Minibinder design against a gammaproteobacterial sulfurtransferase

The target is a sulfurtransferase from Gammaproteobacteria, possibly one domain of the full protein.

Target sequence: MNTPLITAEQLQAQIGKGVVVIDCRFNLMDKNQGYQQYRAGHIPGAWYFHLEHDLSAPVAEHGGRHPLPGADILADKLRRAGVNQQTPIVVYDDSRMAFAARAWWLIRHLGHEHVAILDGGYQAWCALGGMQDRREPAPRAGNFRANFTTRDVVSYNDIQEQKSSMTLIDSREARRFAGLEEPIDPIAGHIPDALNYPWQEVTNEQGYIKPADWHQQRWQSLPDKHNLVVYCGSGVTACVNLLSLYLSGIEARLYPGSWSDWCSYQTH

The site is formed mostly by target loops, including F26 to K31, R65 and H66, D94 and S95, E181 to D185, and C232 to S234. Helices contribute residues such as F99, R176, W199, V236 and T237. The binder is a helical protein of 75 residues.

Starting binder: MSFLEKLSKNTRKYMLKYLKKNKKKLKKKMKNPDELDKAIKILESDDDELSDEEKEFVKKFFLEYIPKEFLLSML

Folding the sequences together gives this model.
């Protein structure tokens, strides 16, 4: 089983040796800032993957704020980055893994397990004194082929039909879960009977993953590990909890549309 | 445009609460503390939609002075 995390020191040793690096830096207030940061300095050889343009499909009436990208479209982007079937991939951000975990989950969803998240993100790379580059890499022809199923995702209808057999994990902050604050979606609250496990707890304040025993203990306190479904606002930060569950050896499915999609079915 | 860039009334209310709670700390960091008062005034608007100039001011203000962790809380 591949480890889902790599240190900056370990990544530095792999630069130029066939690893494909993907910069996933993004800012909700300024959709162009991540690419501007990439152009100003990035890990050598990194490709830029934009949350909305590369890691999401266009918004529709349903499907939430960050619907999953078309599998063939994302697979083509990986091939253009030079990804083959055994190519190691490292994804990073500067946002406590919010966007890197989305990329990590998506790549695994396509059937590529040789993917790790840079622990501590771009800040850890800079703190190590890692080289920075400003150049975009030239496209290279990789031969990656997607091999995916829908077994690791659920839809709104799946939840409506099977909720009594599911344990729903809401990855959002406690005040949004409680309905006390709702800055972006039209309805405050959470999916009925969901349990709250805020995604930011998975990392420390410096953006490093918590220890392995922390993850094991976190999910052992869950009353039922059978048939877990993880969601958040739009299926991005839920992937941080999916990483934590993966570190604990626990399978779970994503509700990609999450609370934003749930709201789209609630007419008021 | 992103959902946050619209600066809906609910988004403005959430941002305003943060600015008011942290007003003293933010003014100490700022070369021109009047920018905070301007951001607060814009976020207090009852208009359904802010002007492009108002949105750009708030965007720049938050990107310059507000911790990224606050923005992540809206994911």
């Amino acid at each position: 089983m591949n480890t889902p995390l790599i240190t900056a020191e370990q990544l530095q040793a792999q630069i130029g040796k066939g690893v494909v690096v993907i910069d996933c830096r993004f800012n909700l207030m300024d959709k162009n800032q991540g690419y501007q940061q990439y152009r100003a300095g990035h890990i050598p050889g990194a490709w830029y993957f934009h949350l909305e343009h590369d890691l999401s499909a266009p918004v529709a009436e349903h499907g939430g704020r960050h619907p999953l990208p078309g599998a063939d479209i994302l697979a083509d982007k990986l091939r253009r980055a030079g990804v083959n079937q055994q190519t190691p991939i490292v994804v990073y951000d500067d946002s406590r893994m919010a966007f890197a975990a989305r990329a990590w989950w998506l790549i695994r969803h396509l059937g590529h397990e040789h993917v790790a998240i840079l622990d501590g993100g771009y800040q850890a790379w800079c703190a190590l004194g890692g080289m920075q580059d400003r150049r975009e890499p030239a496209p290279r022809a990789g031969n990656f082929r997607a091999n995916f199923t829908t077994r690791d995702v659920v839809s709104y209808n799946d939840i409506q039909e099977q909720k009594s057999s599911m344990t729903l994990i809401d990855s959002r902050e406690a005040r949004r879960f409680a309905g006390l604050e709702e800055p972006i979606d039209p309805i405050a609250g959470h999916i009925p009977d969901a349990l709250n496990y805020p995604w930011q707890e998975v990392t420390n304040e410096q953006g490093y993953i918590k220890p392995a025993d922390w993850h094991q203990q976190r999910w052992q306190s869950l009353p039922d590990k059978h048939n877990l479904v993880v969601y958040c606002g739009s299926g991005v930060t839920a992937c941080v909890n999916l990483l934590s569950l993966y570190l604990s050896g626990i399978e779970a499915r994503l509700y990609p549309g999450s609370w934003s999609d749930w709201c789209s079915y609630q007419t008021h | 445009m992103s959902f946050l860039e619209k600066l809906s009334k609910n988004t403005r209310k959430y941002m305003l609460k943060y600015l008011k709670k942290n007003k003293k700390k933010l003014k100490k960091k700022m070369k021109n503390p009047d920018e905070l008062d301007k951001a607060i005034k814009i976020l207090e608007s009852d208009d359904d939609e802010l002007s492009d100039e108002e949105k750009e001011f708030v965007k720049k203000f938050f990107l310059e002075y507000i911790p990224k962790e606050f923005l992540l809380s809206m994911l």

All structures and binding changes described here are computational predictions, not experimental observations. Each candidate is made from, and compared with, the incumbent, meaning the best design so far. Replacements are always in the binder.

1. Y14->Q changes a helix 2 tyrosine that rests on target E181 and P183. Carrying it, the binder is predicted to bind far more weakly than the incumbent. Glutamine keeps P183 but loses E181, probably because a slim, flexible amide covers this loop less well than an aromatic ring.

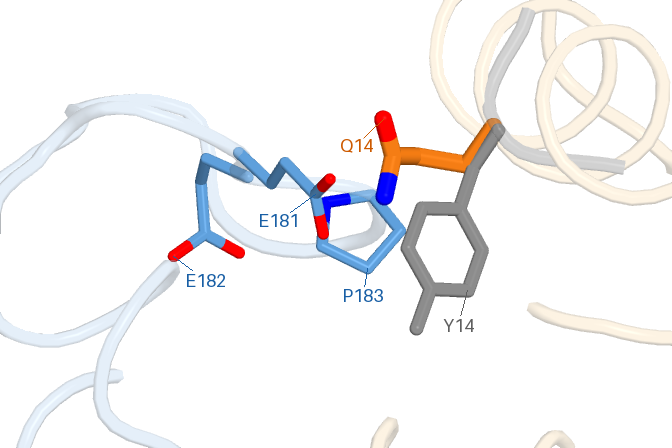
Y14->Q beside target E181, E182 and P183, with the old side chain gray, the new one orange and target residues blue. Each close-up shows one of several predicted models, with close polar atoms joined by dashes; the text follows the consensus of the predictions, so the two can differ.

2. In L7->S/N10->Y/M15->P, binder L7 originally grazes target M29, N10 grazes E182, P183 and D185, and M15 packs against M29. The modelled hold on the target loosens sharply. S7 and P15 make no steady contact, and Y10 only brushes E182. Lost nonpolar cover for M29 and a proline disturbing helix 2 are plausible causes, but the replacements cannot be separated.

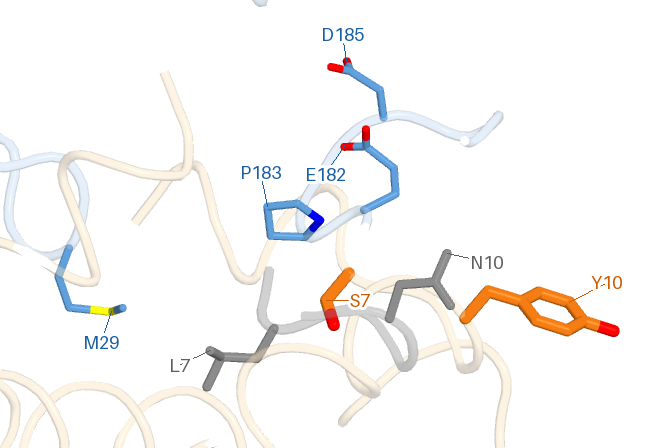
N10->Y and L7->S with target M29, E182, P183 and D185.

3. L4->M alters a helix 1 leucine lying against target L28 and M29. The predicted effect on binding is neutral. Methionine touches only M29, which also picks up binder F3 and F62, so the nonpolar packing may simply be redistributed. The starting design remains the incumbent.

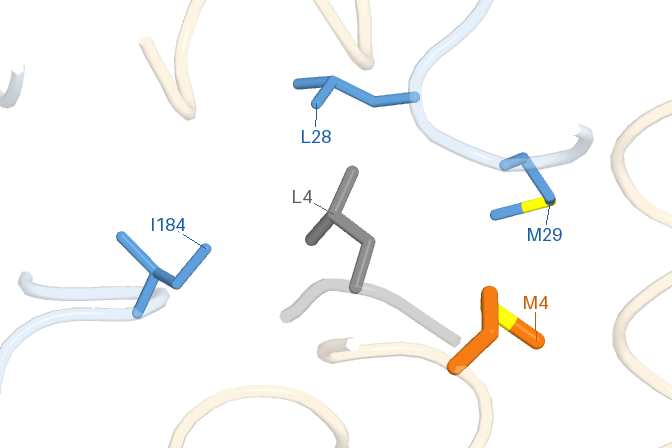
L4->M with target L28, M29 and I184.

4. K68->R replaces a helix 5 lysine that forms a salt bridge with target D94. The model reports essentially unaltered binding. Arginine makes the same bridge, suggesting that either long, positive side chain serves here. The incumbent keeps its lysine.

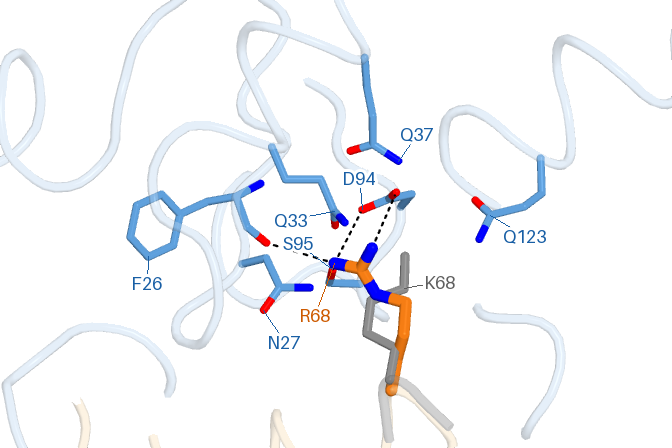
K68->R with target D94 and neighbours including F26, N27 and S95.

5. L63->I changes a helix 4 leucine that sits on target M29 and D30. The computed verdict is beneficial, and this candidate becomes the incumbent. Isoleucine touches the same two residues, so its own contacts do not explain the gain. Elsewhere, binder L71 reaches target L28, while binder M74 gains packing on I184 and a backbone hydrogen bond to R65, although a few helix 1 contacts go. The branched side chain may seat helix 5 a little differently.

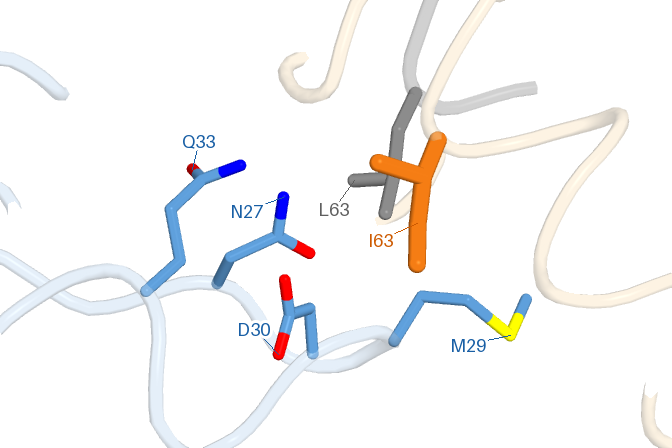
L63->I with target N27, M29, D30 and Q33.

6. L71->I acts on the helix 5 leucine that now contacts target L28 and M29. The predicted interaction roughly matches the incumbent's, and the replacement is not kept. Isoleucine retains only M29, and binder M74 loses its new contacts. Gains between binder K68 and the target D94 backbone, and between binder S73 and target E173, may compensate.

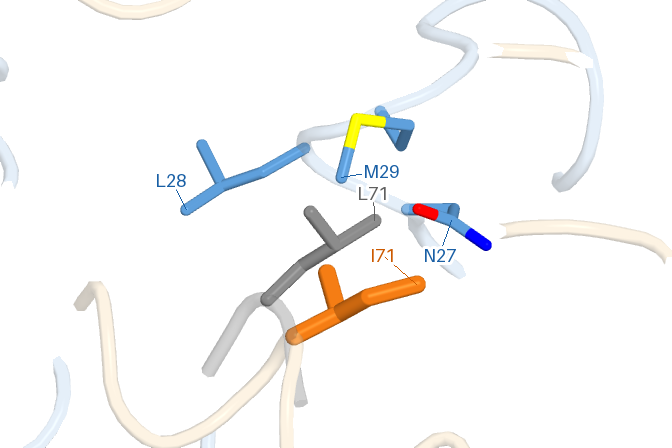
L71->I with target N27, L28 and M29.

7. F3->L removes a helix 1 ring that packs against target R65 and I184. The binder's expected hold is about unchanged, so the incumbent stands. Leucine keeps I184 and trades R65 for D185, while binder E5 gains a salt bridge with target K31. An aromatic ring appears unnecessary here.

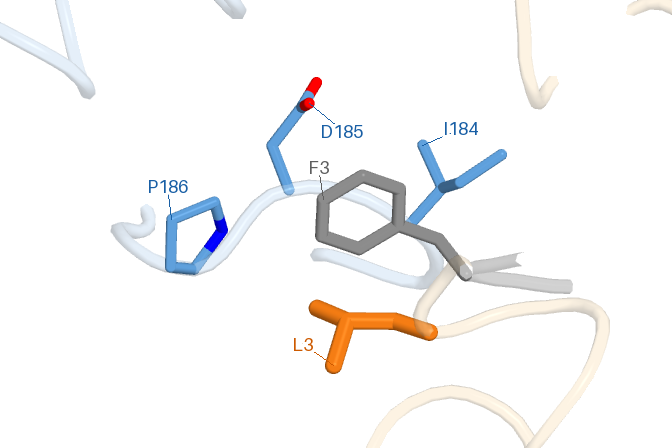
F3->L with target I184, D185 and P186, the old binder laid onto the new pose.

8. F3->V/I63->A/L75->R changes three nonpolar residues. Binder F3 contacts target R65 and I184, and I63 contacts M29 and D30. The terminal L75 nestles among target L28, F99, V236 and T237, with its backbone hydrogen-bonded to R176 and G233. The predicted effect is strongly detrimental. V3 keeps only I184, and A63 stops packing on D30. R75 adds hydrogen bonds to target R65, H66 and S234 but loses F99, T237 and G233. A charge in this largely nonpolar pocket is a likely cost, though the two smaller side chains may share the blame.

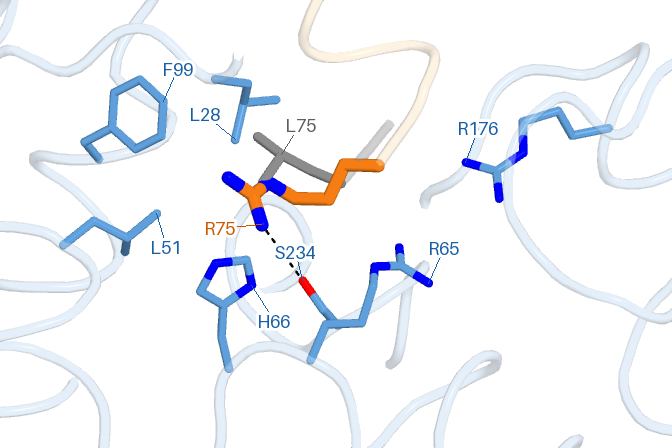
L75->R with target residues including L28, R65, H66, F99, R176 and S234.

9. K68->R/L72->M/M74->Y falls entirely in helix 5. Binder K68 contacts target N27 and D94, L72 lies on S95, F99 and W199, and M74 packs on P183 and I184 while its backbone bonds to R65. The model gives greatly impaired binding. R68 keeps the salt bridge, but M72 loses S95 and Y74 loses P183. Since K68->R alone is neutral in the starting design, suspicion falls on a poorer fit at 72, 74 or both.

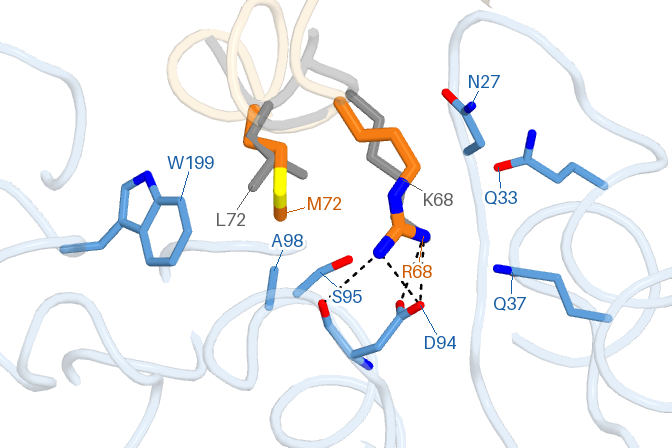
K68->R and L72->M with target residues including N27, D94, S95, A98 and W199.

10. K68->L replaces the lysine that packs on target N27 and pairs with D94. This variant is computed to be detrimental. Leucine only skims D94 and S95, and binder L72 slips off target F99. Together with the tolerated arginine, this suggests that position 68 benefits from a positive charge able to reach D94.

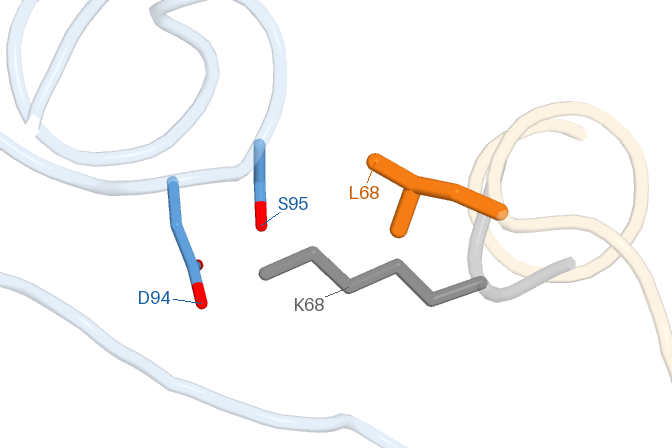
K68->L with target D94 and S95, the old binder laid onto the new pose.

11. K68->L/M74->F/L75->K alters the binder's partner for target D94, its methionine on P183 and I184, and its leucine in the pocket by F99. The interaction is predicted to be much weaker than the incumbent's. The model finds no reliable placement for this binder, so new contacts cannot be described. K68->L is already costly alone, and a rigid ring at 74 or a charge at 75 may add to the damage.

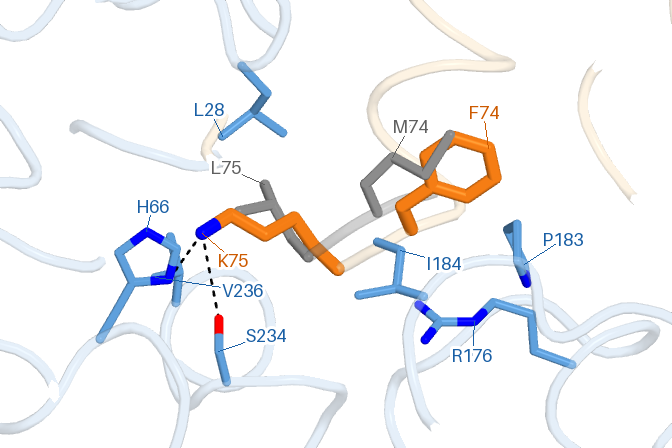
L75->K and M74->F with target residues including L28, R176, P183, I184 and V236.

12. In L4->F/Y14->W/L72->H, binder L4 starts on target L28, M29 and I184, Y14 on E181 and P183, and L72 on S95, F99 and W199. The modelled hold loosens. Each new ring keeps just one partner: F4 has M29, W14 has P183 and H72 has F99. Extra bulk apparently does not mean better packing, and polar histidine may suit the aromatic patch poorly, but no single cause is isolated.

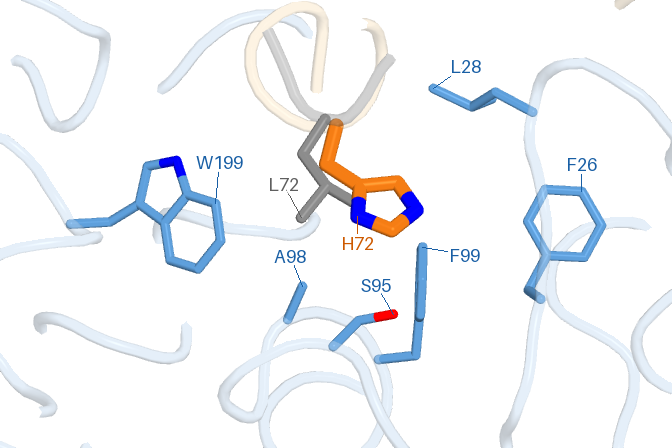
L72->H with target residues including L28, S95, F99 and W199.

13. E5->W/K68->V/L71->K changes binder E5, which touches target K31, along with K68 on N27 and D94, and L71 on L28 and M29. The expected effect on binding is severely detrimental. W5 packs on M29 and hydrogen-bonds to its backbone, V68 touches only S95, and K71 keeps only M29. The missing salt bridge fits the result for leucine at 68, and a charge beside the nonpolar L28 and M29 may compound it.

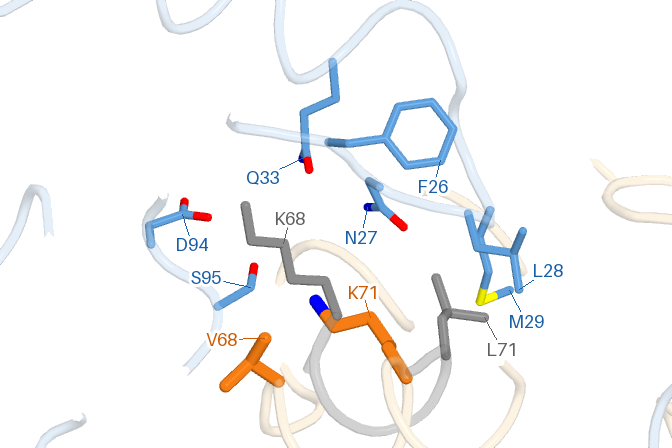
K68->V and L71->K with target residues including N27, L28, M29, D94 and S95.

14. In S2->G/F3->L/K17->E, binder S2 originally hydrogen-bonds to target K31, and F3 packs on R65 and I184. Binder K17 forms a salt bridge with target E181 but lies near the like-charged R175. The model predicts improved binding, and this candidate becomes the incumbent. G2 scarcely meets K31, L3 keeps I184, and E17 escapes repulsion from R175 only to face E181. These contacts do not explain the gain, though new hydrogen bonds from binder N10 to the target backbone at E182 and D185 may help. F3->L is neutral alone, which points to the other replacements or to the combination.

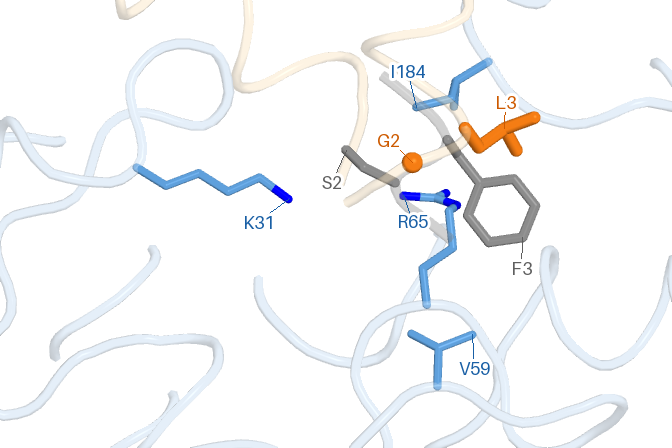
F3->L and S2->G with target K31, V59, R65 and I184.

The best design overall is candidate 14, which carries S2->G/F3->L/K17->E/L63->I. It is predicted to bind better than the starting design, and its interface is modelled with confidence.

Final binder: MGLLEKLSKNTRKYMLEYLKKNKKKLKKKMKNPDELDKAIKILESDDDELSDEEKEFVKKFFIEYIPKEFLLSML

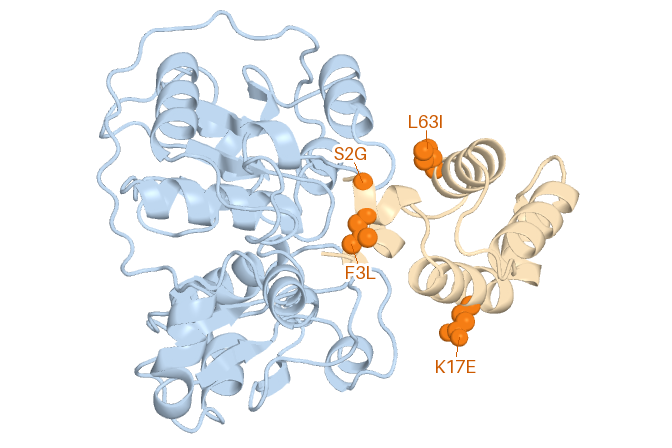
The final complex, with the target pale blue, the binder pale orange and side chains that differ from the start as orange spheres.

The predictions favor a binder that surrounds target L28 and M29 with nonpolar side chains, here at positions 4, 15, 62, 63 and 71. Isoleucine is preferred to leucine at 63, while methionine at 4 and isoleucine at 71 are tolerated. Along the target loop from E181 to D185, they favor tyrosine over glutamine at 14 and accept leucine or phenylalanine at 3, with N10 and T11 supplying hydrogen bonds to the loop's backbone. Position 68 is best given lysine or arginine to pair with target D94.

At the binder's C-terminal end, the predictions favor keeping L72 against target F99 and W199, M74 on P183 and I184, and L75 in the pocket of L28, F99, V236 and T237, although these three are only ever changed alongside other residues. The clearest things to avoid are losing the charge at 68 and swapping the ring at 14 for glutamine. On the weaker evidence of combined replacements, the predictions also disfavor charges at 71 or 75, rings at 72 or 74, and proline within helix 2.